Nanobody variants against a bacterial DUF7417 domain-containing protein

The starting design is a 118-residue nanobody (VHH) with no reliably modelled position on its target, a bacterial DUF7417 domain-containing protein. All structures and changes in binding described here come from computation, not experiment.

Target sequence: MNQKEIGDLIDSVIDYEMGEMPADKVTPFFQQLIDSGLAWSLQGFYGRHARSLIDSGLCHMDQGRRPNLSGS

Starting nanobody: QVQLVESGGGLVQPGGSLRLSCVASGFTDSDGPQNWFRQAPGKEREFVAGVLRVLGMPYYADSVKGRFTVSRDDAKNTVYLQMNSLKPEDTGVYYCKRPDIPRGTALWGQGTQVTVSS

Predicted structure:
């Protein structure tokens, strides 16, 4: 993640915490936290909700998904 | 079971001070964001102040900067709002809010009335 992408994601955390993030952006926001690994570095609140989203299928943990040539 | 309870509102003169409290109970997410909003009669709710957990710093609406101070006591699951130099335009119901989560809506307290009148 380059410096601009890190800054944009931190700005999104700030928007979320300030109640300025639209409700329909919250799930994509948590997906970004999961993809970047930041979900597991912030306060436990973020990690707990990120895990719940993965378990319910609303988010996914497929970082490093590898190409698969198994005959699809 | 899970609730936010605001207290400390009242009637004060312009220039006066009040200290609001927001106690969270029944939460397993005691370390989550917990912010102040207010609603004047006939207006929509607006953000007032909060503590940015990611940076550990307070954030304020422009209309209250320099007059209001937010603080947090994690051991008590309580967020405070110290309101100084109060003005008639600060009149309204003050609410505490925890943010939207993907599978649920934001949680609001019942509110506490603040009235600034001479």
């Amino acid at each position: 993640m380059n410096q601009k992408e890190i800054g944009d994601l931190i700005d999104s955390v700030i928007d979320y915490e300030m109640g300025e993030m639209p409700a329909d952006k919250v799930t994509p926001f948590f997906q970004q936290l999961i993809d970047s690994g930041l979900a597991w570095s912030l306060q436990g609140f973020y990690g707990r909700h990120a895990r719940s989203l993965i378990d319910s299928g609303l988010c996914h943990m497929d970082q490093g998904r590898r190409p698969n040539l198994s005959g699809s | 079971q899970v609730q936010l309870v605001e207290s400390g509102g009242g009637l004060v003169q312009p220039g006066g001070s009040l200290r609001l409290s927001c106690v969270a109970s029944g939460f397993t997410d005691s370390d989550g964001p917990q912010n102040w909003f207010r609603q004047a009669p006939g207006k929509e709710r607006e953000f007032v102040a909060g503590v940015l957990r990611v940076l550990g710093m307070p954030y304020y609406a422009d209309s209250v900067k320099g007059r209001f101070t937010v603080s947090r006591d994690d051991a008590k699951n309580t967020v405070y709002l110290q309101m100084n130099s109060l003005k008639p335009e600060d009149t309204g119901v003050y609410y505490c809010k925890r943010p939207d989560i993907p599978r649920g809506t934001a949680l609001w307290g019942q509110g506490t009335q603040v009235t600034v009148s001479s």

Residues are numbered sequentially along each chain, not by an antibody scheme. Replacements are always in the nanobody, and each variant is built on and compared with the baseline, the best design up to that point.

1. The first variant is p.Gly32Glu/p.Arg53Leu/p.Pro99Tyr, in CDR1, CDR2 and CDR3 respectively. Without a settled pose, the old residues have no assignable contacts. Computed binding goes up sharply, and this becomes the baseline. Glu32 lies against target Phe45. Leu53 packs on target Glu17 and Phe45, and its backbone hydrogen-bonds to Glu17 and Gln43. Tyr99 covers target Tyr16, Gly19, Met21, Ala23 and Val26, with hydrogen bonds to the Gly19 and Met21 backbone. An aromatic ring plausibly suits this largely nonpolar patch, though the gain belongs to the three replacements together.

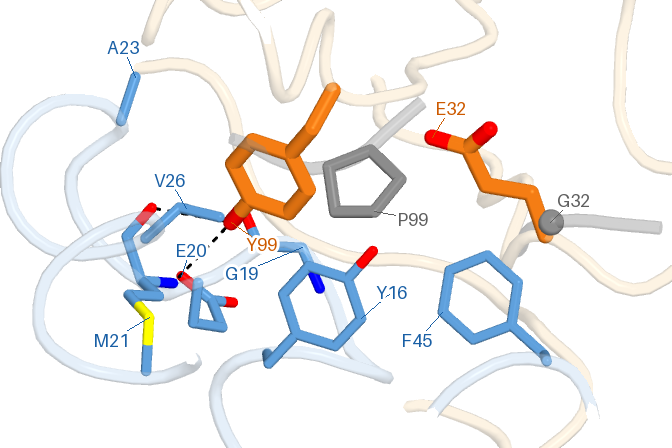
The replacements p.Pro99Tyr/p.Gly32Glu near target Tyr16, Met21 and Phe45, with the old binder overlaid on the new pose, old side chains gray, new ones orange and target residues blue. Only one of the repeated predictions is pictured each time, with dashes for its possible hydrogen bonds; the description keeps to bonds found in a majority of the models.

2. In CDR3, p.Gly104Leu replaces a glycine that only grazes target Ala23 and Asp24. The variant is predicted to bind more weakly and is dropped. Leu104 reaches target Leu58, but binder Asp29 loses its packing on target Phe45, and binder Tyr99 on target Ala23. Those losses may outweigh the new hydrophobic contact in this background.

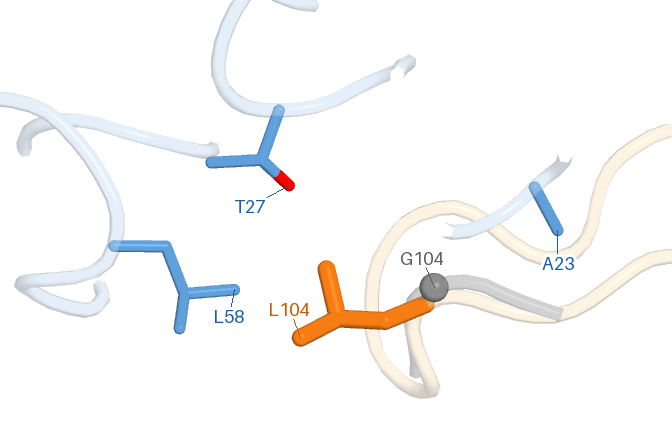
Position 104 in p.Gly104Leu, with target Ala23, Thr27 and Leu58.

3. CDR3 Ala106, which just brushes target Ala23, changes through p.Ala106Trp. Computed binding goes up, and Trp106 joins the baseline. It spreads over target Tyr16, Gly19, Met21 and Ala23 and hydrogen-bonds to the Met21 backbone. The indole probably helps by covering surface that alanine cannot reach while also supplying a hydrogen-bond donor. Elsewhere, binder Glu32 gains packing and a hydrogen bond with target His49, while binder Asp29, Leu53 and Tyr99 lose contacts with target Phe45, Glu17 and Gly19, respectively.

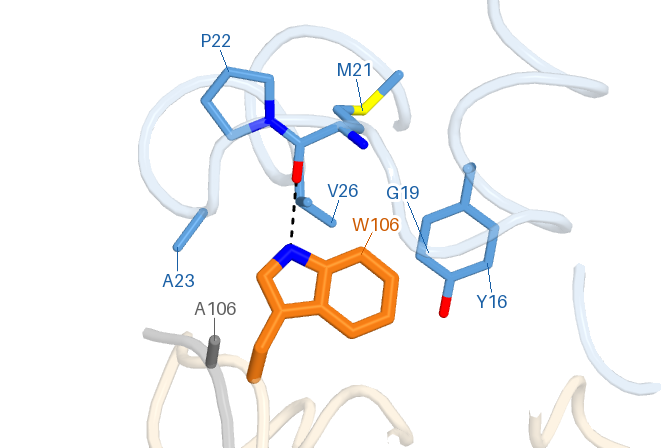
The p.Ala106Trp site beside target Tyr16, Gly19, Met21 and Ala23.

4. Next comes p.Glu32Gln/p.Leu53Val/p.Trp106Phe. Glu32 touches target Phe45 and hydrogen-bonds to His49, Leu53 rests on target Gln43 and Phe45, and Trp106 bonds to the target's Met21 backbone. Predicted binding is far weaker, with no dependable pose, so the baseline stays. The replacements remove a charge, shorten an aliphatic side chain and take away the indole donor. Any of these could be responsible.

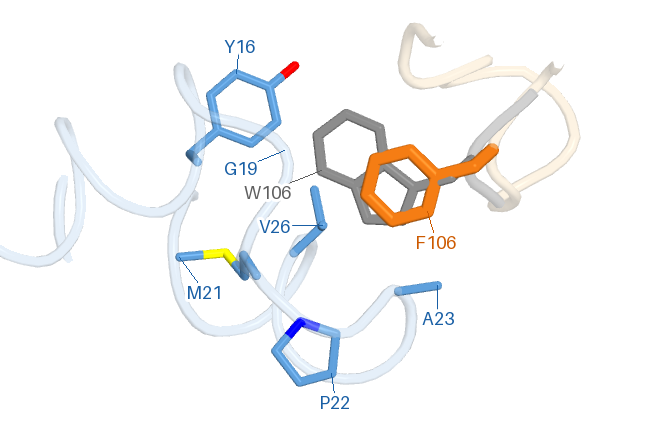
The p.Trp106Phe replacement with target Tyr16, Met21, Pro22 and Ala23.

5. Variant p.Asp31Glu/p.Asn35His/p.Leu53Pro alters CDR1 and CDR2. Asp31 packs on target Phe45 and forms a salt bridge with Arg48. Asn35 touches target Met18 and bonds to the Glu17 backbone, while Leu53 uses its own backbone to bond to target Glu17 and Gln43. Computed binding goes down steeply, the pose becomes uncertain, and the variant is set aside. Proline lacks a backbone NH and could disrupt the bonding at 53, although the larger residues at 31 and 35 may also fit badly.

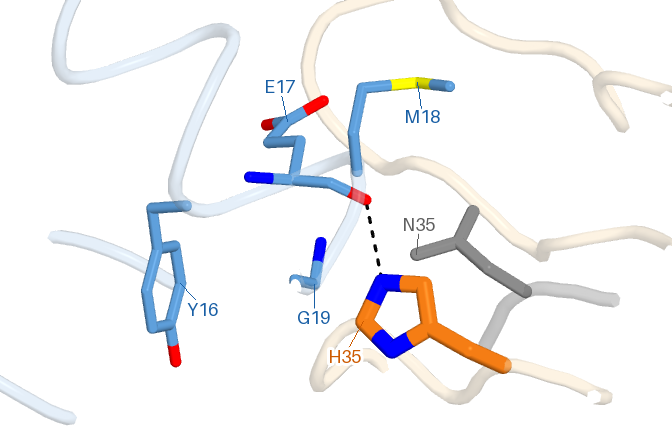
The p.Asn35His site next to target Tyr16, Glu17, Met18 and Gly19.

6. With p.Leu52His, the change falls on a CDR2 residue in marginal contact with target Ile14, Glu17 and Met18. This design is predicted to bind more weakly and is not kept. His52 packs on target Glu17 and Met18 and bonds to the Glu17 backbone. However, binder Asp31, Glu32 and Trp106 lose packing on target Phe45, His49 and Met21, respectively, suggesting that the ring is accommodated at the expense of the wider fit.

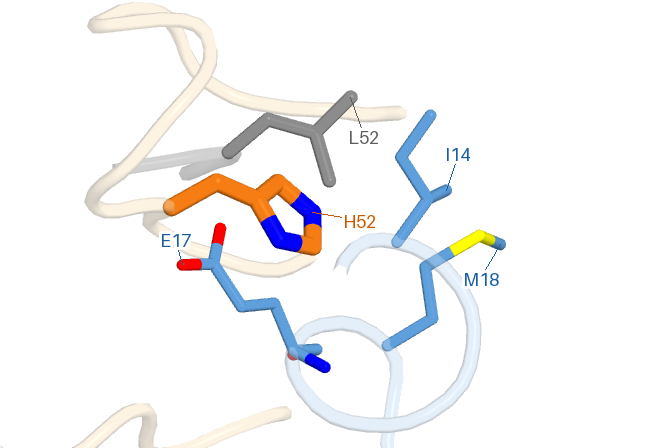
Position 52 in p.Leu52His, with target Ile14, Glu17 and Met18.

7. The replacement p.Met57Leu affects a CDR2 residue with no persistent target contact. Computed binding goes down, so Met57 stays. Leu57 makes no lasting contact either, and binder Trp106 stops packing on target Met21. The contacts offer no clear explanation.

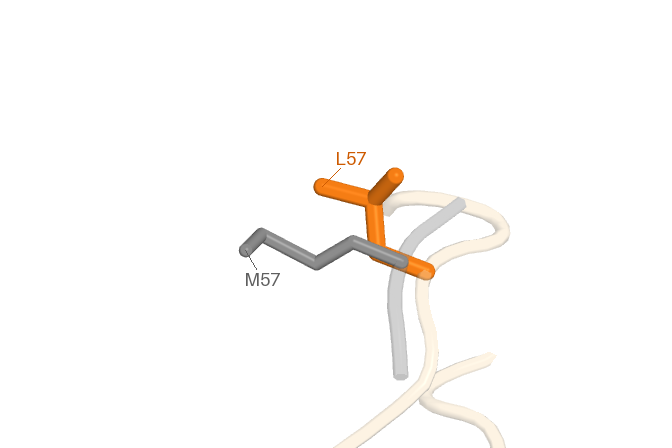
The p.Met57Leu site, with no target residue near enough to draw.

8. In p.Asp31Asn/p.Pro33Val/p.Val54His, Asp31 is the partner of target Arg48, and CDR1 Pro33 sits against target Tyr16, Glu17 and Phe45. CDR2 Val54 packs on target Val13 and Glu17 and bonds to Glu17 through its backbone. The prediction is for much weaker binding, without a trustworthy pose, and the baseline is unchanged. Asparagine cannot form the salt bridge, valine may loosen CDR1, and histidine may crowd position 54, but these effects cannot be separated.

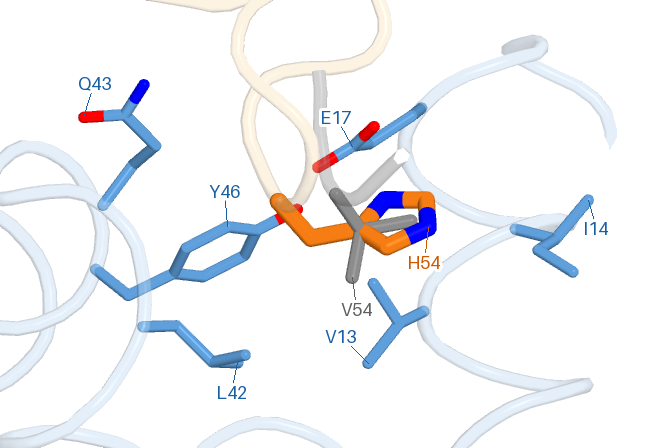
The p.Val54His replacement among target Val13, Ile14, Glu17, Leu42 and Gln43.

9. Variant p.Asp31Ile/p.Val54Arg/p.Lys97Arg again changes the residues facing target Arg48 and Val13, along with CDR3 Lys97, which touches target Gly19 and bonds to its backbone. Computed binding goes down heavily and no clear pose emerges, so none is adopted. Losing the acid at 31 and placing a long, charged side chain beside target Val13 are both plausible causes.

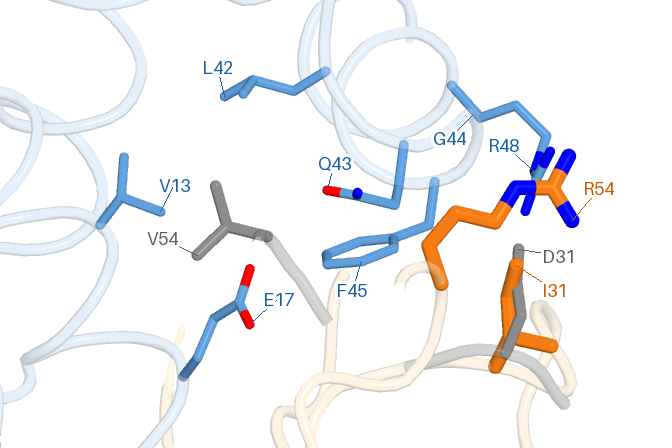
The replacements p.Val54Arg/p.Asp31Ile near target Val13, Glu17, Phe45 and Arg48, with the variant overlaid on the baseline's pose.

10. The combination p.Asp31Met/p.Pro33His/p.Leu52Thr replaces two residues that pack on target Phe45, Asp31 and Pro33, plus the lightly engaged Leu52. It is predicted to bind far more weakly and is discarded. Met31 has no stable contact, so the salt bridge to target Arg48 is gone from this position. His33 keeps target Tyr16 and Glu17 but misses Phe45, and Thr52 only skims target Glu17. Binder Glu32 and Trp106 also lose packing on target His49 and Met21. A poorer hold on the helix bearing Phe45, Arg48 and His49 is a likely reason.

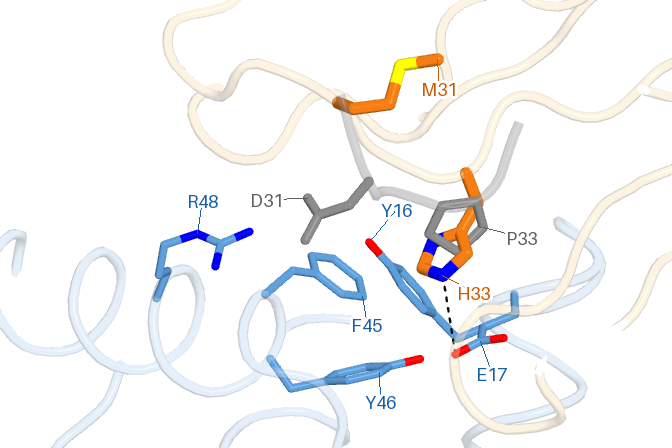
The p.Pro33His/p.Asp31Met sites with target Tyr16, Glu17, Phe45 and Arg48.

11. In CDR1, p.Gln34Met changes a residue that has no regular contact with the target. Computed binding is essentially unchanged, and the baseline keeps Gln34. Met34 likewise stays out of the interface, which probably explains the tolerance. Binder Trp106 loses its packing on target Met21 here too, so that contact alone is a poor guide to the outcome.

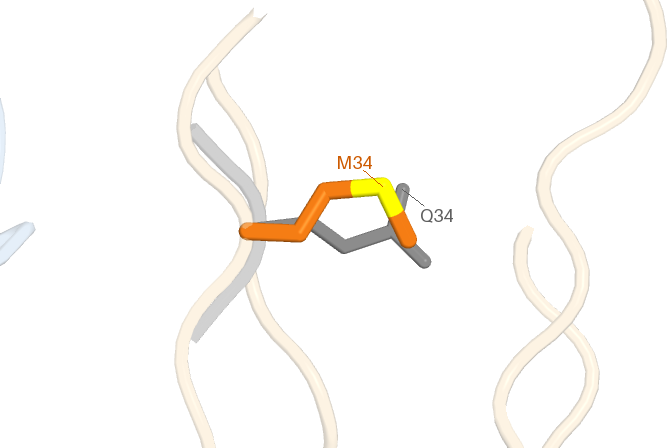
Position 34 in p.Gln34Met, with no target residue within drawing range.

12. The single replacement p.Tyr99Val acts on the CDR3 residue lying against target Tyr16, Ala23 and Val26. Computed binding goes down sharply and the nanobody loses its defined pose, so Tyr99 is retained. This result isolates position 99. Valine is hydrophobic but short, and probably cannot span the patch that the tyrosine ring covers.

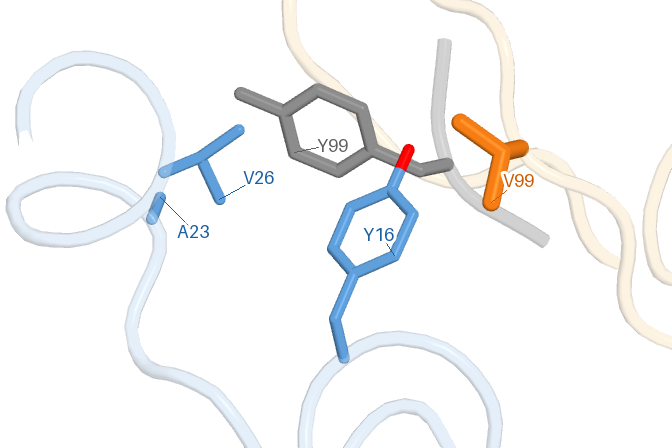
The p.Tyr99Val site facing target Tyr16, Ala23 and Val26.

13. Variant p.Asp31Met/p.Leu53Tyr/p.Tyr99Leu changes the partners of target Arg48, of Gln43 and Phe45, and of the patch around Val26. Much weaker binding is predicted, with no reliable placement, and the baseline stands. Losing the ring at 99 could be enough, given variant 12, but the missing acid at 31 and added bulk at 53 may contribute.

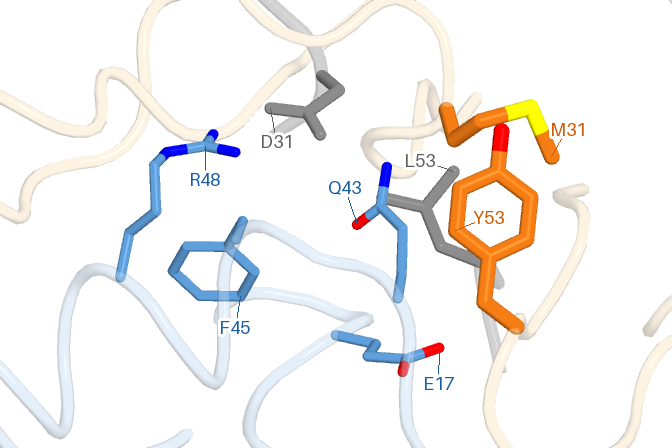
The p.Leu53Tyr/p.Asp31Met sites with target Glu17, Gln43, Phe45 and Arg48.

14. In p.Thr28Pro/p.Ile101Leu/p.Gly104Leu, CDR1 Thr28 has no sustained target contact, CDR3 Ile101 packs on target Phe30 and His49, and Gly104 grazes target Ala23. The variant is predicted to bind more tightly and becomes the baseline. Pro28 stays off the target, Leu101 meets target His49 and Leu53, and Leu104 meets target Leu58. Binder Trp106 gives up its packing on target Met21. The new leucines may work together on this hydrophobic surface, or proline may stiffen CDR1. Since p.Gly104Leu alone lowers computed binding in variant 2, it either depends on its background or is offset by the others.

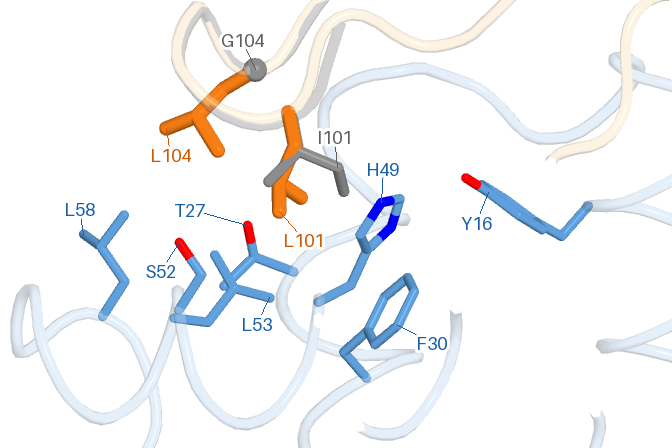
The p.Ile101Leu/p.Gly104Leu sites near target Phe30, His49, Leu53 and Leu58.

15. Variant p.Leu53Glu/p.Leu101Pro/p.Trp106Tyr replaces residues that pack on target Gln43, on His49 and Leu53, and on Tyr16, Gly19 and Ala23, respectively. Computed binding goes down, and the variant is not carried forward. Glu53 packs on target Gln43 and Phe45 and keeps the backbone bond to Glu17, but not to Gln43. Pro101 loses target Leu53. Tyr106 still bonds to the target's Met21 backbone but trades packing on Tyr16 for Met21. Binder Glu32 gains a hydrogen bond to target Tyr16 and leaves Phe45, while binder Pro33 loses target Tyr16 and Tyr99 loses its bond to target Ala23. Reduced nonpolar packing may account for the decline.

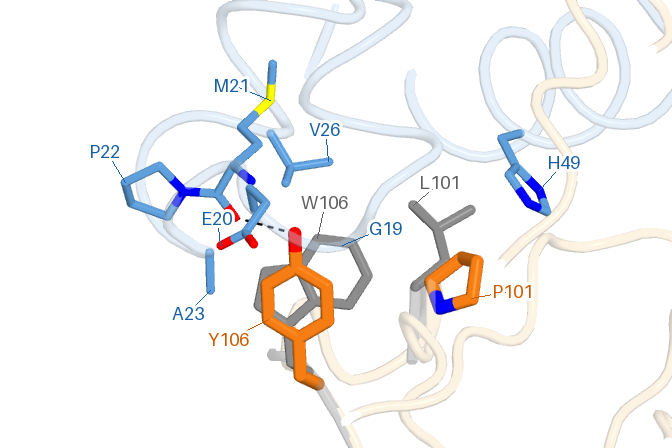
The p.Trp106Tyr/p.Leu101Pro sites with target Gly19, Met21, Ala23 and His49.

16. The replacement p.Leu52Ile alters a residue that now packs on target Ile14. Predicted binding stays about level, and Leu52 remains. Ile52 leans on target Met18 instead, apparently exchanging one hydrophobic contact for a comparable one.

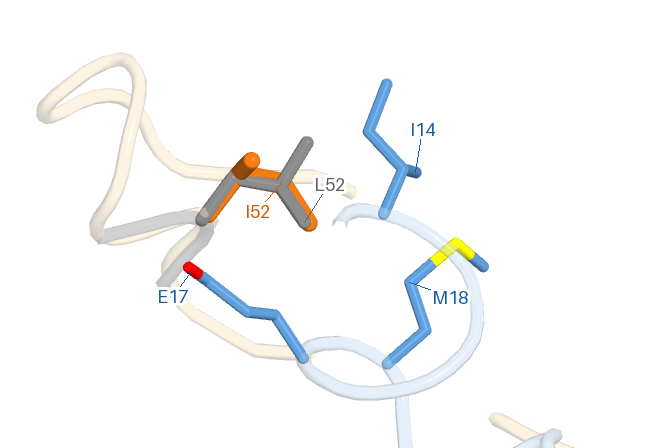
Position 52 in p.Leu52Ile, beside target Ile14, Glu17 and Met18.

17. In p.Asp31Pro/p.Tyr59Phe/p.Tyr99Asp, Asp31 pairs with target Arg48, CDR2 Tyr59 rests on target Met18, and Tyr99 covers target Tyr16, Ala23 and Val26 while bonding to the Ala23 backbone. Computed binding goes down by a wide margin, the pose is unresolved, and the baseline holds. A short, charged residue at 99 probably suits that patch poorly, and Pro31 cannot form a salt bridge. The effect of Phe59 is unknown.

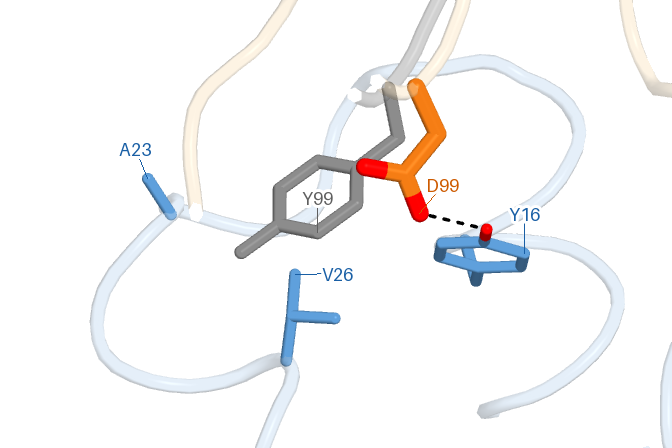
The p.Tyr99Asp site with target Tyr16, Ala23 and Val26.

18. With p.Asn35Asp, the change is to the CDR1 residue that touches target Met18 and bonds to the Glu17 backbone. Computed binding is much the same, so Asn35 stays. Asp35 keeps the Met18 contact and bonds to the target's Gly19 backbone instead, and binder Trp106 regains packing on target Met21. A similarly sized polar residue seems able to find an alternative backbone partner.

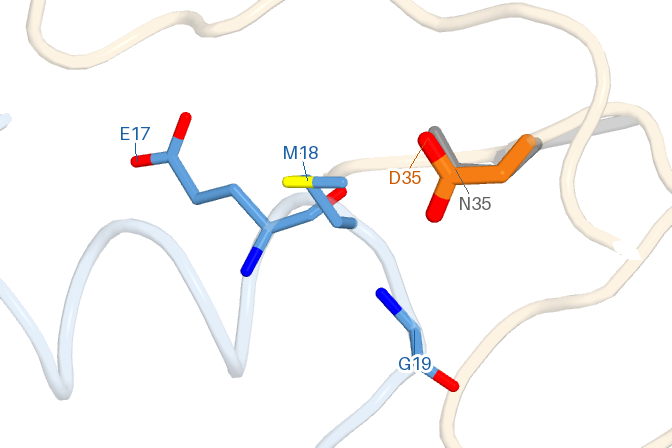
The p.Asn35Asp site next to target Glu17, Met18 and Gly19.

The best design overall is variant 14, which carries p.Thr28Pro/p.Gly32Glu/p.Arg53Leu/p.Pro99Tyr/p.Ile101Leu/p.Gly104Leu/p.Ala106Trp. It is predicted to bind far more tightly than the start, with a confidently modelled interface.

Final nanobody: QVQLVESGGGLVQPGGSLRLSCVASGFPDSDEPQNWFRQAPGKEREFVAGVLLVLGMPYYADSVKGRFTVSRDDAKNTVYLQMNSLKPEDTGVYYCKRYDLPRLTWLWGQGTQVTVSS

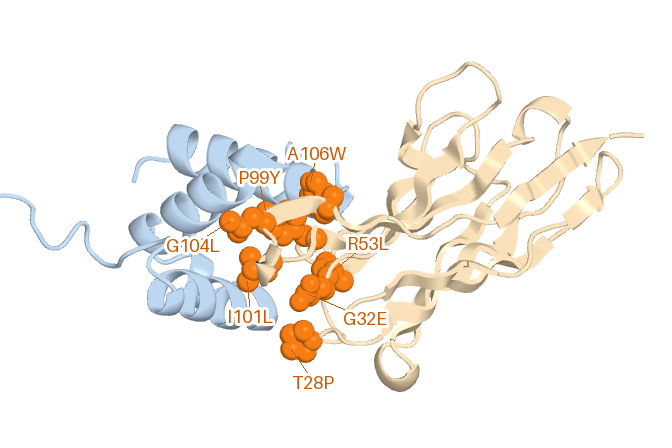
The whole final complex, with the target pale blue, the binder pale orange and side chains that differ from the start as orange spheres.

Against this target, the predictions favor large aromatics at binder positions 99 and 106, covering the surface around target Tyr16 and Ala23 and bonding to exposed backbone. Tyr99 and Trp106 have the clearest support, since each is tested by a single replacement. Leucines at 101 and 104 extend the packing to target Leu53 and Leu58, but are favored only as a set with Pro28.

In CDR1, the models favor acids facing the target's Phe45–His49 helix: Asp29 and Asp31 pair with Arg48, and Glu32 bonds to His49. Binder Pro33 packs on target Tyr16, Glu17 and Phe45, and position 35 accepts Asn or Asp. In CDR2, the preference is for aliphatic residues at 52 to 54, with the backbone of 53 and 54 free to bond to target Glu17. Binder Phe47 and Tyr59 cover target Met18, while Phe37 and Lys97 meet the loop at Gly19.

The predictions argue against a small or non-aromatic residue at 99, histidine at 52 and leucine at 57. Replacing Asp31 also looks risky: every variant that does so has far weaker computed binding, although none changes it alone.